The site on this LytTr DNA-binding domain-containing protein from Arcicella poses a problem of nonpolar fit. A binder has to cover a helical stretch rich in leucine and isoleucine, with small serines and alanines between them, while also meeting a neighbouring strand and the polar groups around it.

Target sequence: MNTVNDLSISKLNLYVYKSKIQIDISNIIMLEAQVNYTIIYLKNGKKMMVSKTLKSFEELLLNYRFYRIHRAFLINSEHLQAYDSTLGQARLTNDYTVSTSRRKKEFFEKQMNRASLTSIKALIS

Starting nanobody (VHH): EVQLVESGGGLVQAGESLRLSCAASGSIGFILVMGWYRQPPGKQREGVAAITGKGTTAYAESVKGRFAISKANAKNTVYLQMNSLRPEDTAVYYCKVISVRGEYWGQGTQVTVSS

Here is the predicted structure of the unmutated complex.
């Protein structure tokens, strides 16, 4: 990742009540499933409620490094600040804390470990 | 703002030791790998040693058994203990951090090993 490839800002386009709403993907900390909607947590502290399933957001964000770490939470890894593997807890921007579900914990940790090992091989090869 | 602050370089005699440190600060994000590169005079930058968050290490063949990498997770700090230094270890040593947000480089610290 670099800062300047970056003159092209990645945006998520949503149509709500016939209006187009654009969200800068880098501002999304995480998404939370509710019974009838999804809450989008933004870096500036604001929340958006959208009548779309968390699964549909996973599909919309497929090309970005979001991880479903709980049946109710999709997190943006760019906002991951710390992870406690003993507790299965992720700390995100704005001090949000999300626990991994038991089923998703191993998969998420495997993905993060794989990224680390790929990075170490590239560094020393 | 992200900062990598390197220290510990200097001039030493062959056979002596040095310890480099690099502290990462600012909004660097979750760190995947920390490590060291070096650029010998007139040569390309080469990887020296790296460590993951879980503590997996890797070393360039030329430094195995002489250099040891370690970290202090609470301080986002990586260390390079360089023992049995040789003139060919003379280089500018660069800290590198790879996080979920990207790749970051330190400013470099000079290590000079005289024979």
């Amino acid at each position: 990742m670099n800062t300047v490839n970056d003159l092209s800002i990645s945006k998520l386009n949503l149509y709500v009540y016939k209006s187009k709403i654009q969200i800068d993907i880098s501002n999304i900390i995480m998404l939370e499933a509710q019974v009838n909607y999804t809450i989008i947590y933004l870096k500036n502290g604001k929340k958006m409620m959208v009548s779309k399933t968390l699964k549909s957001f996973e599909e919309l964000l497929l090309n970005y490094r979001f991880y479903r770490i709980h049946r109710a939470f999709l997190i943006n890894s760019e906002h991951l600040q710390a992870y406690d593997s003993t507790l299965g807890q992720a700390r995100l921007t704005n001090d949000y804390t999300v626990s991994t579900s038991r089923r998703k914990k191993e998969f998420f940790e495997k993905q993060m470990n794989r990224a680390s090992l790929t990075s170490i091989k590239a560094l020393i090869s | 703002e992200v900062q990598l602050v390197e220290s510990g370089g200097g001039l030493v005699q062959a056979g002596e030791s040095l310890r480099l440190s690099c502290a990462a600060s600012g909004s660097i994000g979750f760190i995947l790998v920390m490590g060291w590169y070096r650029q010998p005079p007139g040569k390309q930058r080469e990887g020296v040693a790296a460590i993951t968050g879980k503590g997996t290490t890797a070393y360039a063949e030329s430094v195995k058994g002489r250099f040891a990498i370690s970290k202090a997770n609470a301080k986002n700090t990586v260390y390079l203990q360089m023992n049995s230094l040789r003139p060919e270890d003379t280089a500018v040593y660069y800290c590198k951090v790879i996080s979920v947000r990207g790749e970051y480089w330190g400013q470099g610290t000079q290590v000079t090993v005289s024979s």

Residues are numbered sequentially along each chain, not by an antibody scheme. All structures and outcomes here are computed predictions, and none comes from a laboratory measurement.

In the starting design, which is the first running best, the binder's CDR1 reaches from target Leu80 and the adjoining strand to the helix around target Ser116. CDR2 and framework Tyr37 lie farther along that helix, while CDR3 meets target Arg65, Ser77 and Ser119.

## Round 1: positions 29 and 32

With binder Gly29 to Ser and Leu32 to Ser, the predicted interaction with the target suffers greatly. Gly29 only grazes target Leu80 and Gln81, whereas Leu32 rests against target Ser116 and hydrogen-bonds to it through its own backbone. The variant cannot be placed reliably. Losing leucine's nonpolar surface is a plausible cause, but so is losing glycine's flexibility.

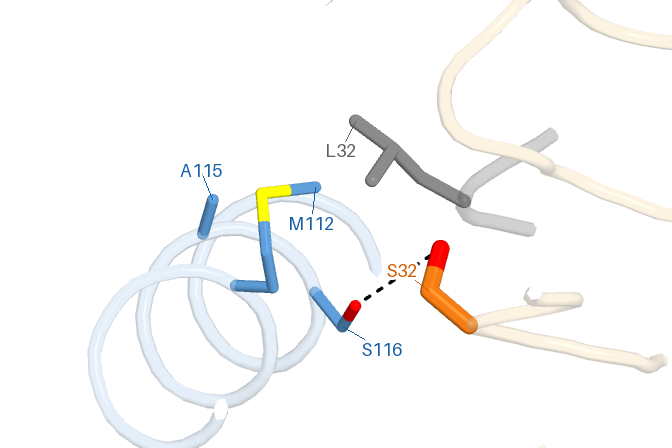
Binder Leu32 to Ser beside target Met112, Ala115 and Ser116, with the old side chain gray, the new one orange and target residues blue. Dashes in these pictures mark polar contacts in a single prediction; the text follows the consensus of the predictions, so the two can differ.

## Round 2: positions 56, 58 and 101

There is reason to expect that Thr56 to Leu, Ala58 to Asp and Arg101 to Ala together make the nanobody's binding stronger. Leu56 only brushes target Leu117 and Ile120, Asp58 keeps alanine's contacts with target Ile120 and Ile124, and Ala101 gives up a marginal contact with target Glu78. Binder Leu32 gains target Ala115, and binder Val33 trades target Ser116 for Leu123. The contacts do not clearly explain the gain, and all three mutations are carried forward.

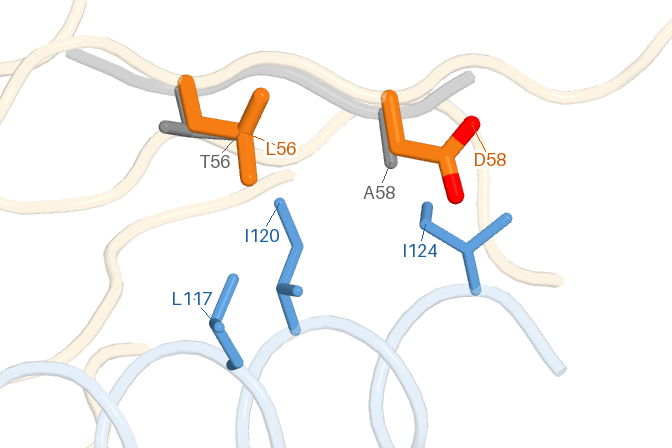
Binder Ala58 to Asp and Thr56 to Leu, with target Leu117, Ile120 and Ile124.

## Round 3: positions 30 and 50

In terms of predicted binding, Phe30 to Tyr with Ala50 to Gly makes the binder superior to the running best. Tyr30 keeps the backbone-to-backbone hydrogen bond with target Leu80, still lies against Leu80, Ala82 and Tyr83, and recovers a contact with target Met112 seen in the starting design. Gly50 only skims target Ile120, Leu123 and Ile124, which alanine touched firmly. The fuller ring contact may help, or removing a methyl may let the helix settle. Both mutations are kept.

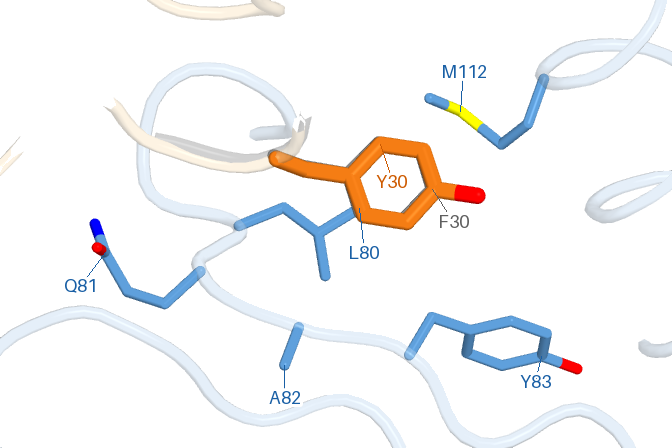
Binder Phe30 to Tyr, with target Leu80, Gln81, Ala82, Tyr83 and Met112.

## Round 4: positions 30 and 50

The modelled interaction suffers badly when the binder takes Tyr30 to Ala and Gly50 to Ala. No dependable binding mode emerges. Since Ala50 was tolerated earlier, the likelier cause is removal of the ring that covers target Leu80, Ala82, Tyr83 and Met112.

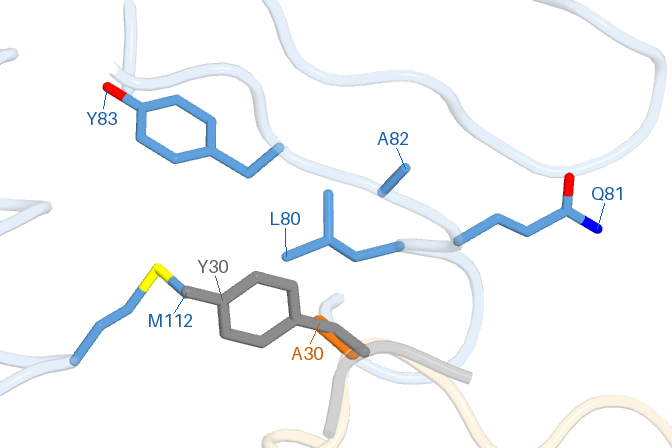
Binder Tyr30 to Ala, with target Leu80, Gln81, Ala82, Tyr83 and Met112.

## Round 5: positions 29 and 30

Binder Gly29 to Arg and Tyr30 to Asn are expected to make binding much weaker. The variant's position on the target is uncertain. Asparagine is probably a poor substitute for a broad ring against target Leu80 and Met112, and arginine may crowd a spot where glycine passes close to target Gln81.

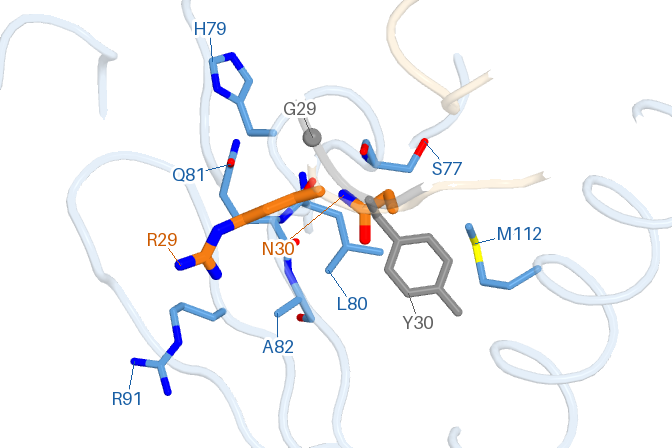
Binder Tyr30 to Asn and Gly29 to Arg, laid onto the earlier pose near target Leu80, Gln81, Arg91 and Met112.

## Round 6: positions 32 and 50

Leu32 to Tyr with Gly50 to Ser presumably makes the binder far inferior to the running best in predicted affinity. Leu32 sits against target Ala115, and Gly50 faces target Ile120, Leu123 and Ile124. The new contacts cannot be read with confidence, but both mutations add bulk and a hydroxyl beside the helix, and either could disturb the fit.

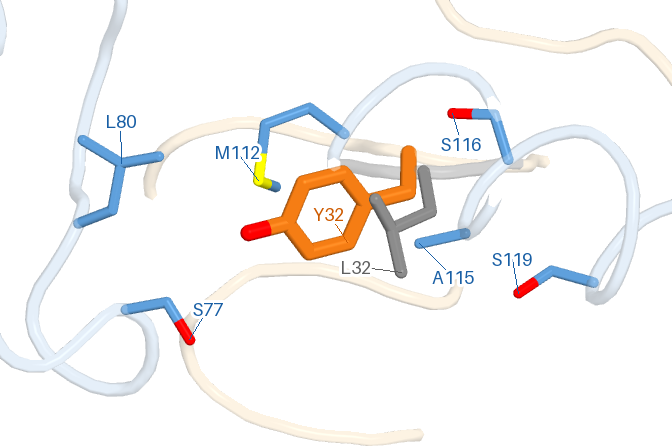
Binder Leu32 to Tyr, laid onto the earlier pose near target Met112, Ala115, Ser116 and Ser119.

## Round 7: positions 32, 33 and 57

The computed interaction between the target and the variant with Leu32 to Val, Val33 to Leu and Thr57 to Met suffers heavily. In the running best, binder Leu32 and Val33 follow the target helix from Ala115 to Leu123, while binder Thr57 is peripheral. The variant finds no convincing placement, which suggests that staying nonpolar is not enough and shape also matters.

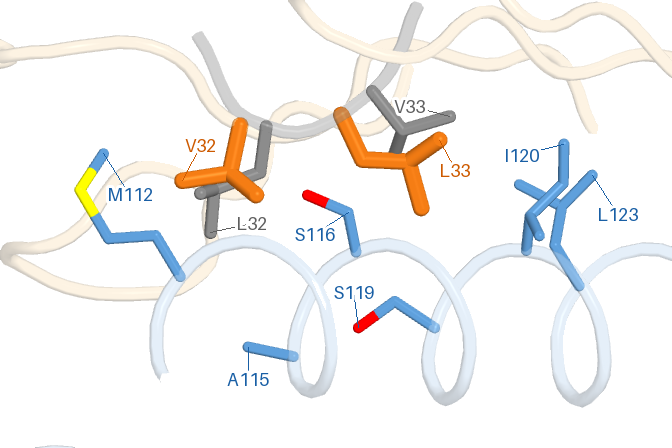
Binder Leu32 to Val and Val33 to Leu, with target Ala115, Ser116, Ser119, Ile120 and Leu123.

## Round 8: position 30

There is reason to expect that binder Tyr30 to Ile makes binding much weaker. Isoleucine still touches target Leu80, Ala82 and Tyr83, but loses Met112 and the backbone hydrogen bond to Leu80. Binder Val100 picks up target Met112 without making up the loss. This lone mutation isolates position 30: a flat ring probably fills the patch and aligns the backbone in a way that a beta-branched side chain cannot.

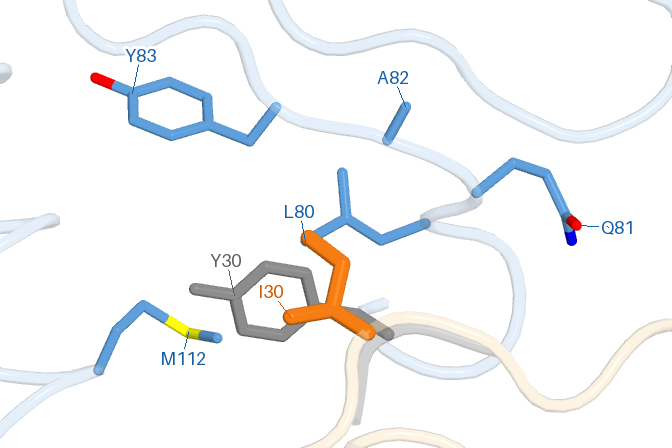
Binder Tyr30 to Ile, with target Leu80, Gln81, Ala82, Tyr83 and Met112.

## Round 9: positions 50, 51 and 56

In modelled binding, Gly50 to Ser, Ile51 to Ala and Leu56 to Val leave the binder far inferior to the running best. The binder shifts: positions 51 and 56 lose their light contacts, Thr52 leaves target Ser116, and Asp58 leaves target Ile120 and Ile124. Binder Ser27 gains a hydrogen bond to target Gln81, and binder Lys96 and Ile98 reach target Leu123, but these apparently cannot replace CDR2's hold on the helix.

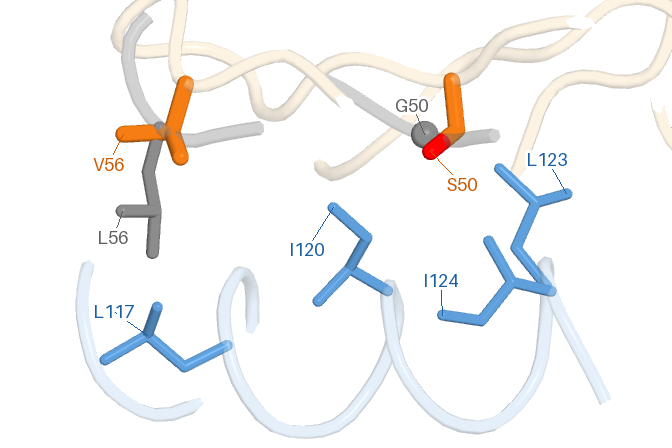
Binder Gly50 to Ser and Leu56 to Val, with target Leu117, Ile120, Leu123 and Ile124.

## Round 10: positions 30 and 50

With binder Tyr30 to Ser and Gly50 to Ala, the predicted interaction suffers severely. The complex has no trustworthy arrangement. Serine retains a hydroxyl but is too small to span target Leu80, Tyr83 and Met112, so the missing ring is again the main suspect.

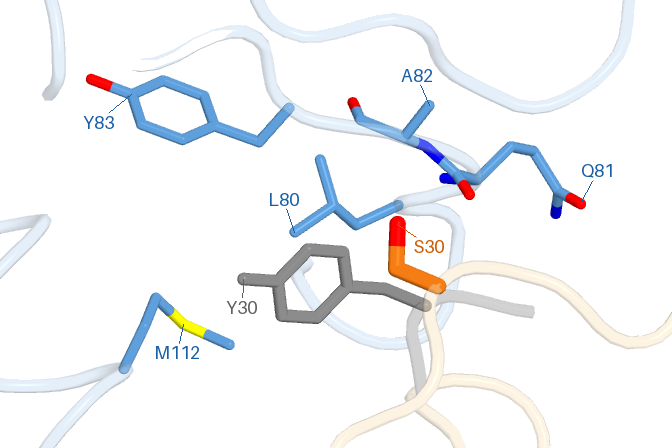
Binder Tyr30 to Ser, laid onto the earlier pose near target Leu80, Ala82, Tyr83 and Met112.

## Round 11: positions 32, 58 and 100

Binder Leu32 to Trp, Asp58 to Glu and Val100 to Phe are expected to weaken binding greatly. Trp32 touches target Ala115 and Ser116 but loses the backbone hydrogen bond, and Glu58 loses target Ile124. Phe100 keeps target Ser77 and gains Leu80, giving up Glu78 and a backbone hydrogen bond to Arg65. Binder Val33 and Ile98 also lose target Leu123 and Ser119, respectively, as though added bulk pries the helix away.

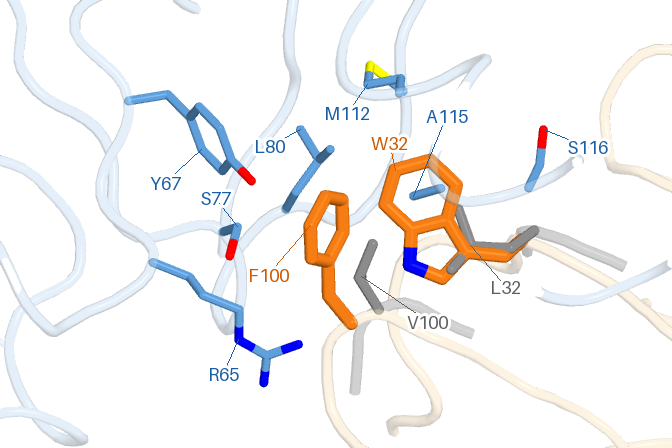
Binder Val100 to Phe and Leu32 to Trp, with target Arg65, Ser77, Leu80, Ala115 and Ser116.

## Round 12: positions 30, 57 and 58

Tyr30 to Trp, Thr57 to Met and Asp58 to Trp make the binder far inferior to the running best in computed affinity. No reliable complex is predicted. Tryptophan may be too large for the patch around target Leu80, or for Asp58's place against target Ile120 and Ile124, but the effects cannot be separated.

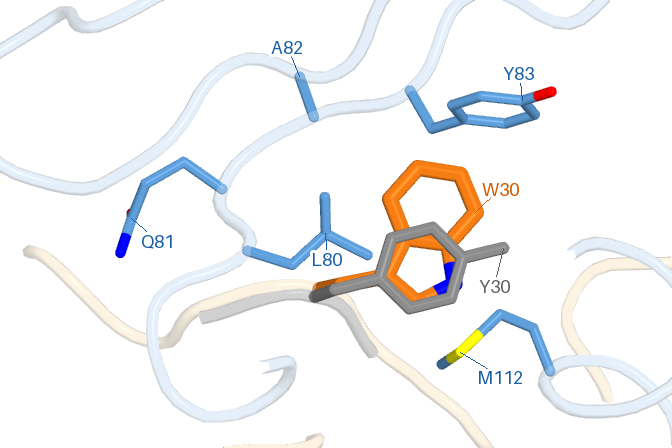
Binder Tyr30 to Trp, with target Leu80, Gln81, Ala82, Tyr83 and Met112.

## Round 13: positions 52 and 59

The modelled interaction suffers greatly with binder Thr52 to Phe and Tyr59 to Trp. Thr52 nestles against target Ser116 and Ile120, while Tyr59 hardly reaches target Ile124. The variant's placement is unresolved, perhaps because a phenyl ring cannot fit where the small threonine sits.

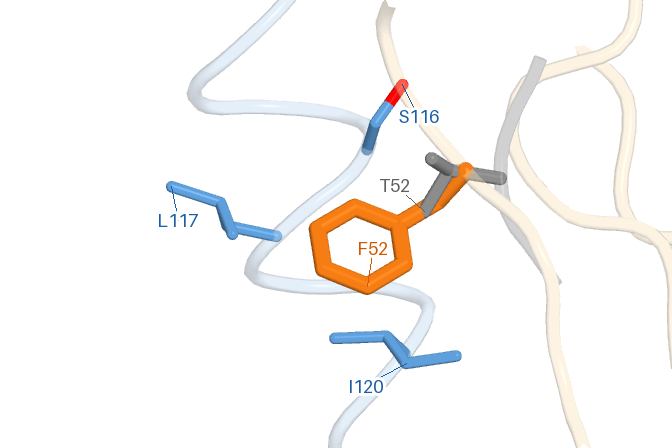
Binder Thr52 to Phe, with target Ser116, Leu117 and Ile120.

## Round 14: position 100

There is reason to expect that binder Val100 to Tyr makes binding stronger. Valine touches target Ser77 and Glu78, and its backbone hydrogen-bonds to Arg65. Tyrosine gives up that bond and Glu78, but lies against target Arg65, Ser77, Leu80, Met112 and Ala115, while binder Leu32 settles onto target Ser116. The longer aromatic side chain appears to cover nonpolar surface that valine leaves open. This variant becomes the running best.

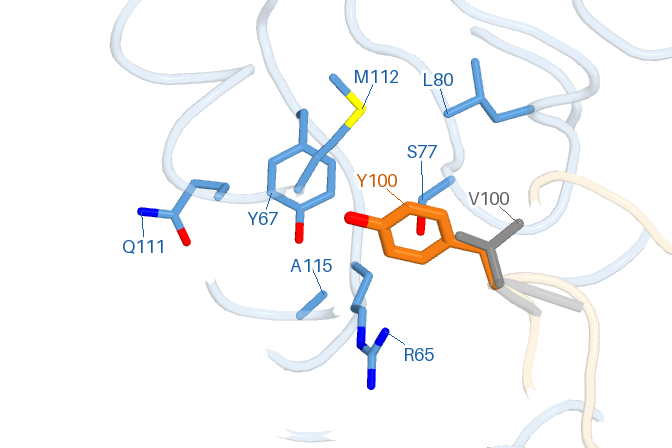
Binder Val100 to Tyr, with target Arg65, Ser77, Leu80, Met112 and Ala115.

## Round 15: positions 51 and 52

In terms of predicted binding, Ile51 to Phe with Thr52 to Ile makes the binder far inferior to the running best. It can no longer be docked with confidence. Isoleucine at 52 may crowd target Ser116 and Ile120, while binder Ile51 has so little target contact that replacing it might act through the shape of CDR2.

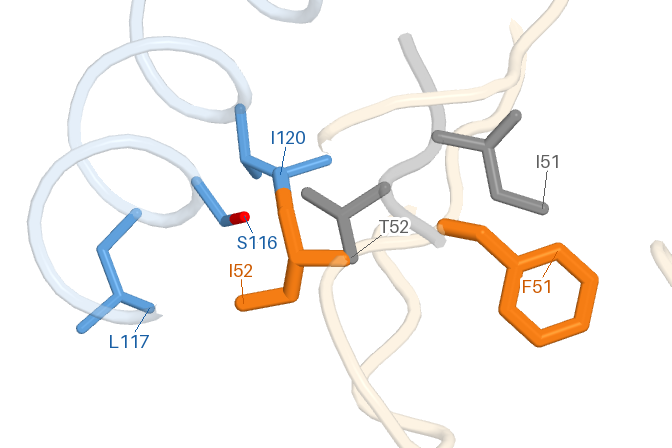
Binder Thr52 to Ile and Ile51 to Phe, with target Ser116, Leu117 and Ile120.

## Round 16: positions 51, 52 and 98

With binder Ile51 to Leu, Thr52 to Arg and Ile98 to Tyr, the computed interaction suffers sharply. Position 51 stays marginal, Arg52 adds target Leu117, and Tyr98 adds target Ala122 and Leu123. However, binder Val33 loses target Leu123, binder Tyr37 loses its hydrogen bond to that residue's backbone, and binder Asp58 loses target Ile124. The larger side chains seem to gain their contacts at the expense of more valuable ones.

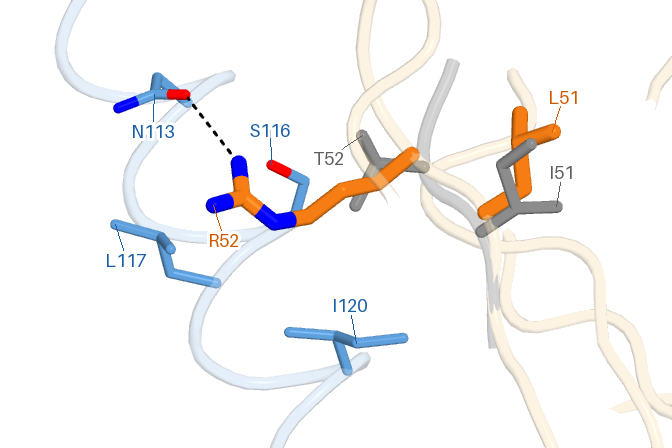
Binder Thr52 to Arg and Ile51 to Leu, with target Asn113, Ser116, Leu117 and Ile120.

## Round 17: positions 32, 98 and 100

Binder Leu32 to Phe, Ile98 to Ala and Tyr100 to Thr are expected to make binding weaker. Phe32 gains target Met112 but loses the hydrogen bond to Ser116, and Ala98 scarcely reaches target Ser119. Thr100 hydrogen-bonds to the backbone of target Ser77 and Leu80 but leaves Arg65, Met112 and Ala115. The new polar bonds probably repay only part of what is lost.

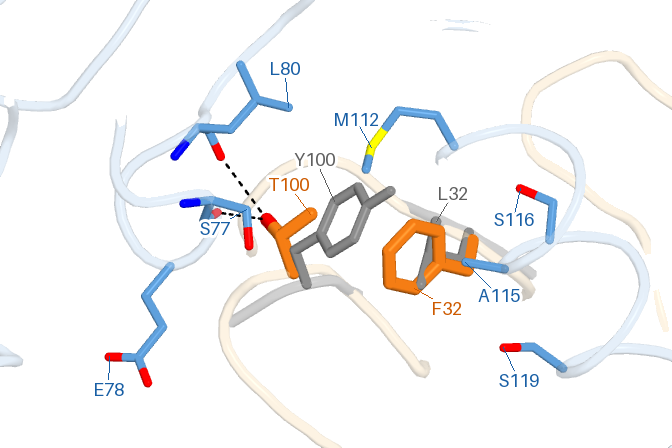
Binder Tyr100 to Thr and Leu32 to Phe, with target Ser77, Leu80, Met112, Ala115 and Ser116.

## Round 18: positions 30 and 35

Tyr30 to Asp with Gly35 to Asn presumably leaves the binder far inferior to the running best in modelled binding. The binder moves, and Asp30 pairs its backbone with target Tyr83 instead of Leu80. It hydrogen-bonds to target Ser85 but sits near the like charge of target Asp84. Binder Asn35 meets target Leu123, while binder Leu32 loses target Ala115 and its bond to Ser116. The missing ring and charge repulsion may both contribute.

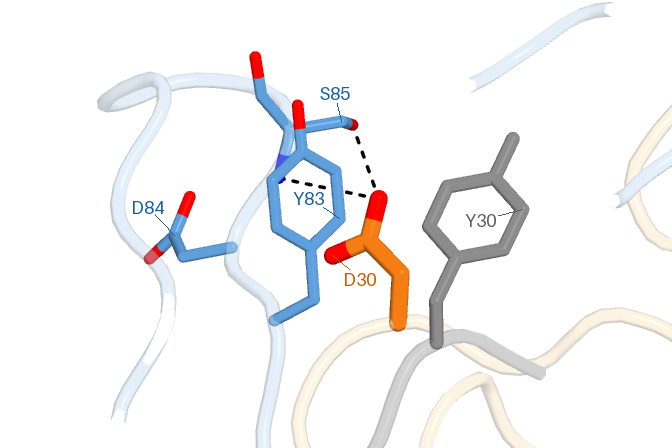
Binder Tyr30 to Asp, with the old binder laid onto the new pose near target Tyr83, Asp84 and Ser85.

## The overall best design

The best design comes from round 14 and is predicted to bind far better than the start, with a confidently modelled interface. It carries Phe30 to Tyr, Ala50 to Gly, Thr56 to Leu, Ala58 to Asp, Val100 to Tyr and Arg101 to Ala.

Final sequence: EVQLVESGGGLVQAGESLRLSCAASGSIGYILVMGWYRQPPGKQREGVAGITGKGLTDYAESVKGRFAISKANAKNTVYLQMNSLRPEDTAVYYCKVISYAGEYWGQGTQVTVSS

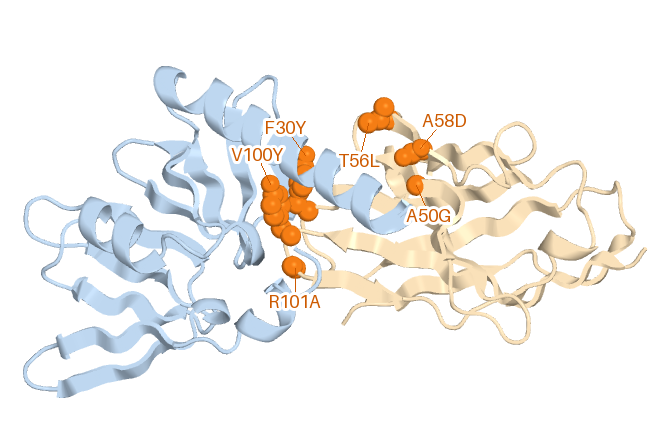
The final complex, with the target pale blue, the binder pale orange and side chains that differ from the start as orange spheres.

## What the target wants

The predictions favor tyrosines at binder positions 30 and 100, both against target Leu80 and Met112. Tyr30 also covers target Ala82 and Tyr83 and pairs its backbone with Leu80, while Tyr100 extends to target Arg65, Ser77 and Ala115. These preferences have the cleanest support, since single mutations favor tyrosine over isoleucine at 30 and over valine at 100.

Along the target helix from Ala115 to Ile124, the predictions favor modest, close-fitting binder residues: aliphatic Leu32, Val33 and Ile98, glycine at 50, a small threonine at 52 and a short side chain such as aspartate at 58. Binder Tyr37 adds a hydrogen bond to the backbone of target Leu123. These preferences are less certain, because the positions changed only in combination and Tyr37 never changed.

The predictions disfavor small, aliphatic or acidic replacements for the ring at binder position 30, and every combination that replaces Leu32, enlarges Thr52 or puts serine at 50. They also argue against bulk that gains new contacts while breaking the hydrogen bonds to target Leu80, Ser116 or Leu123.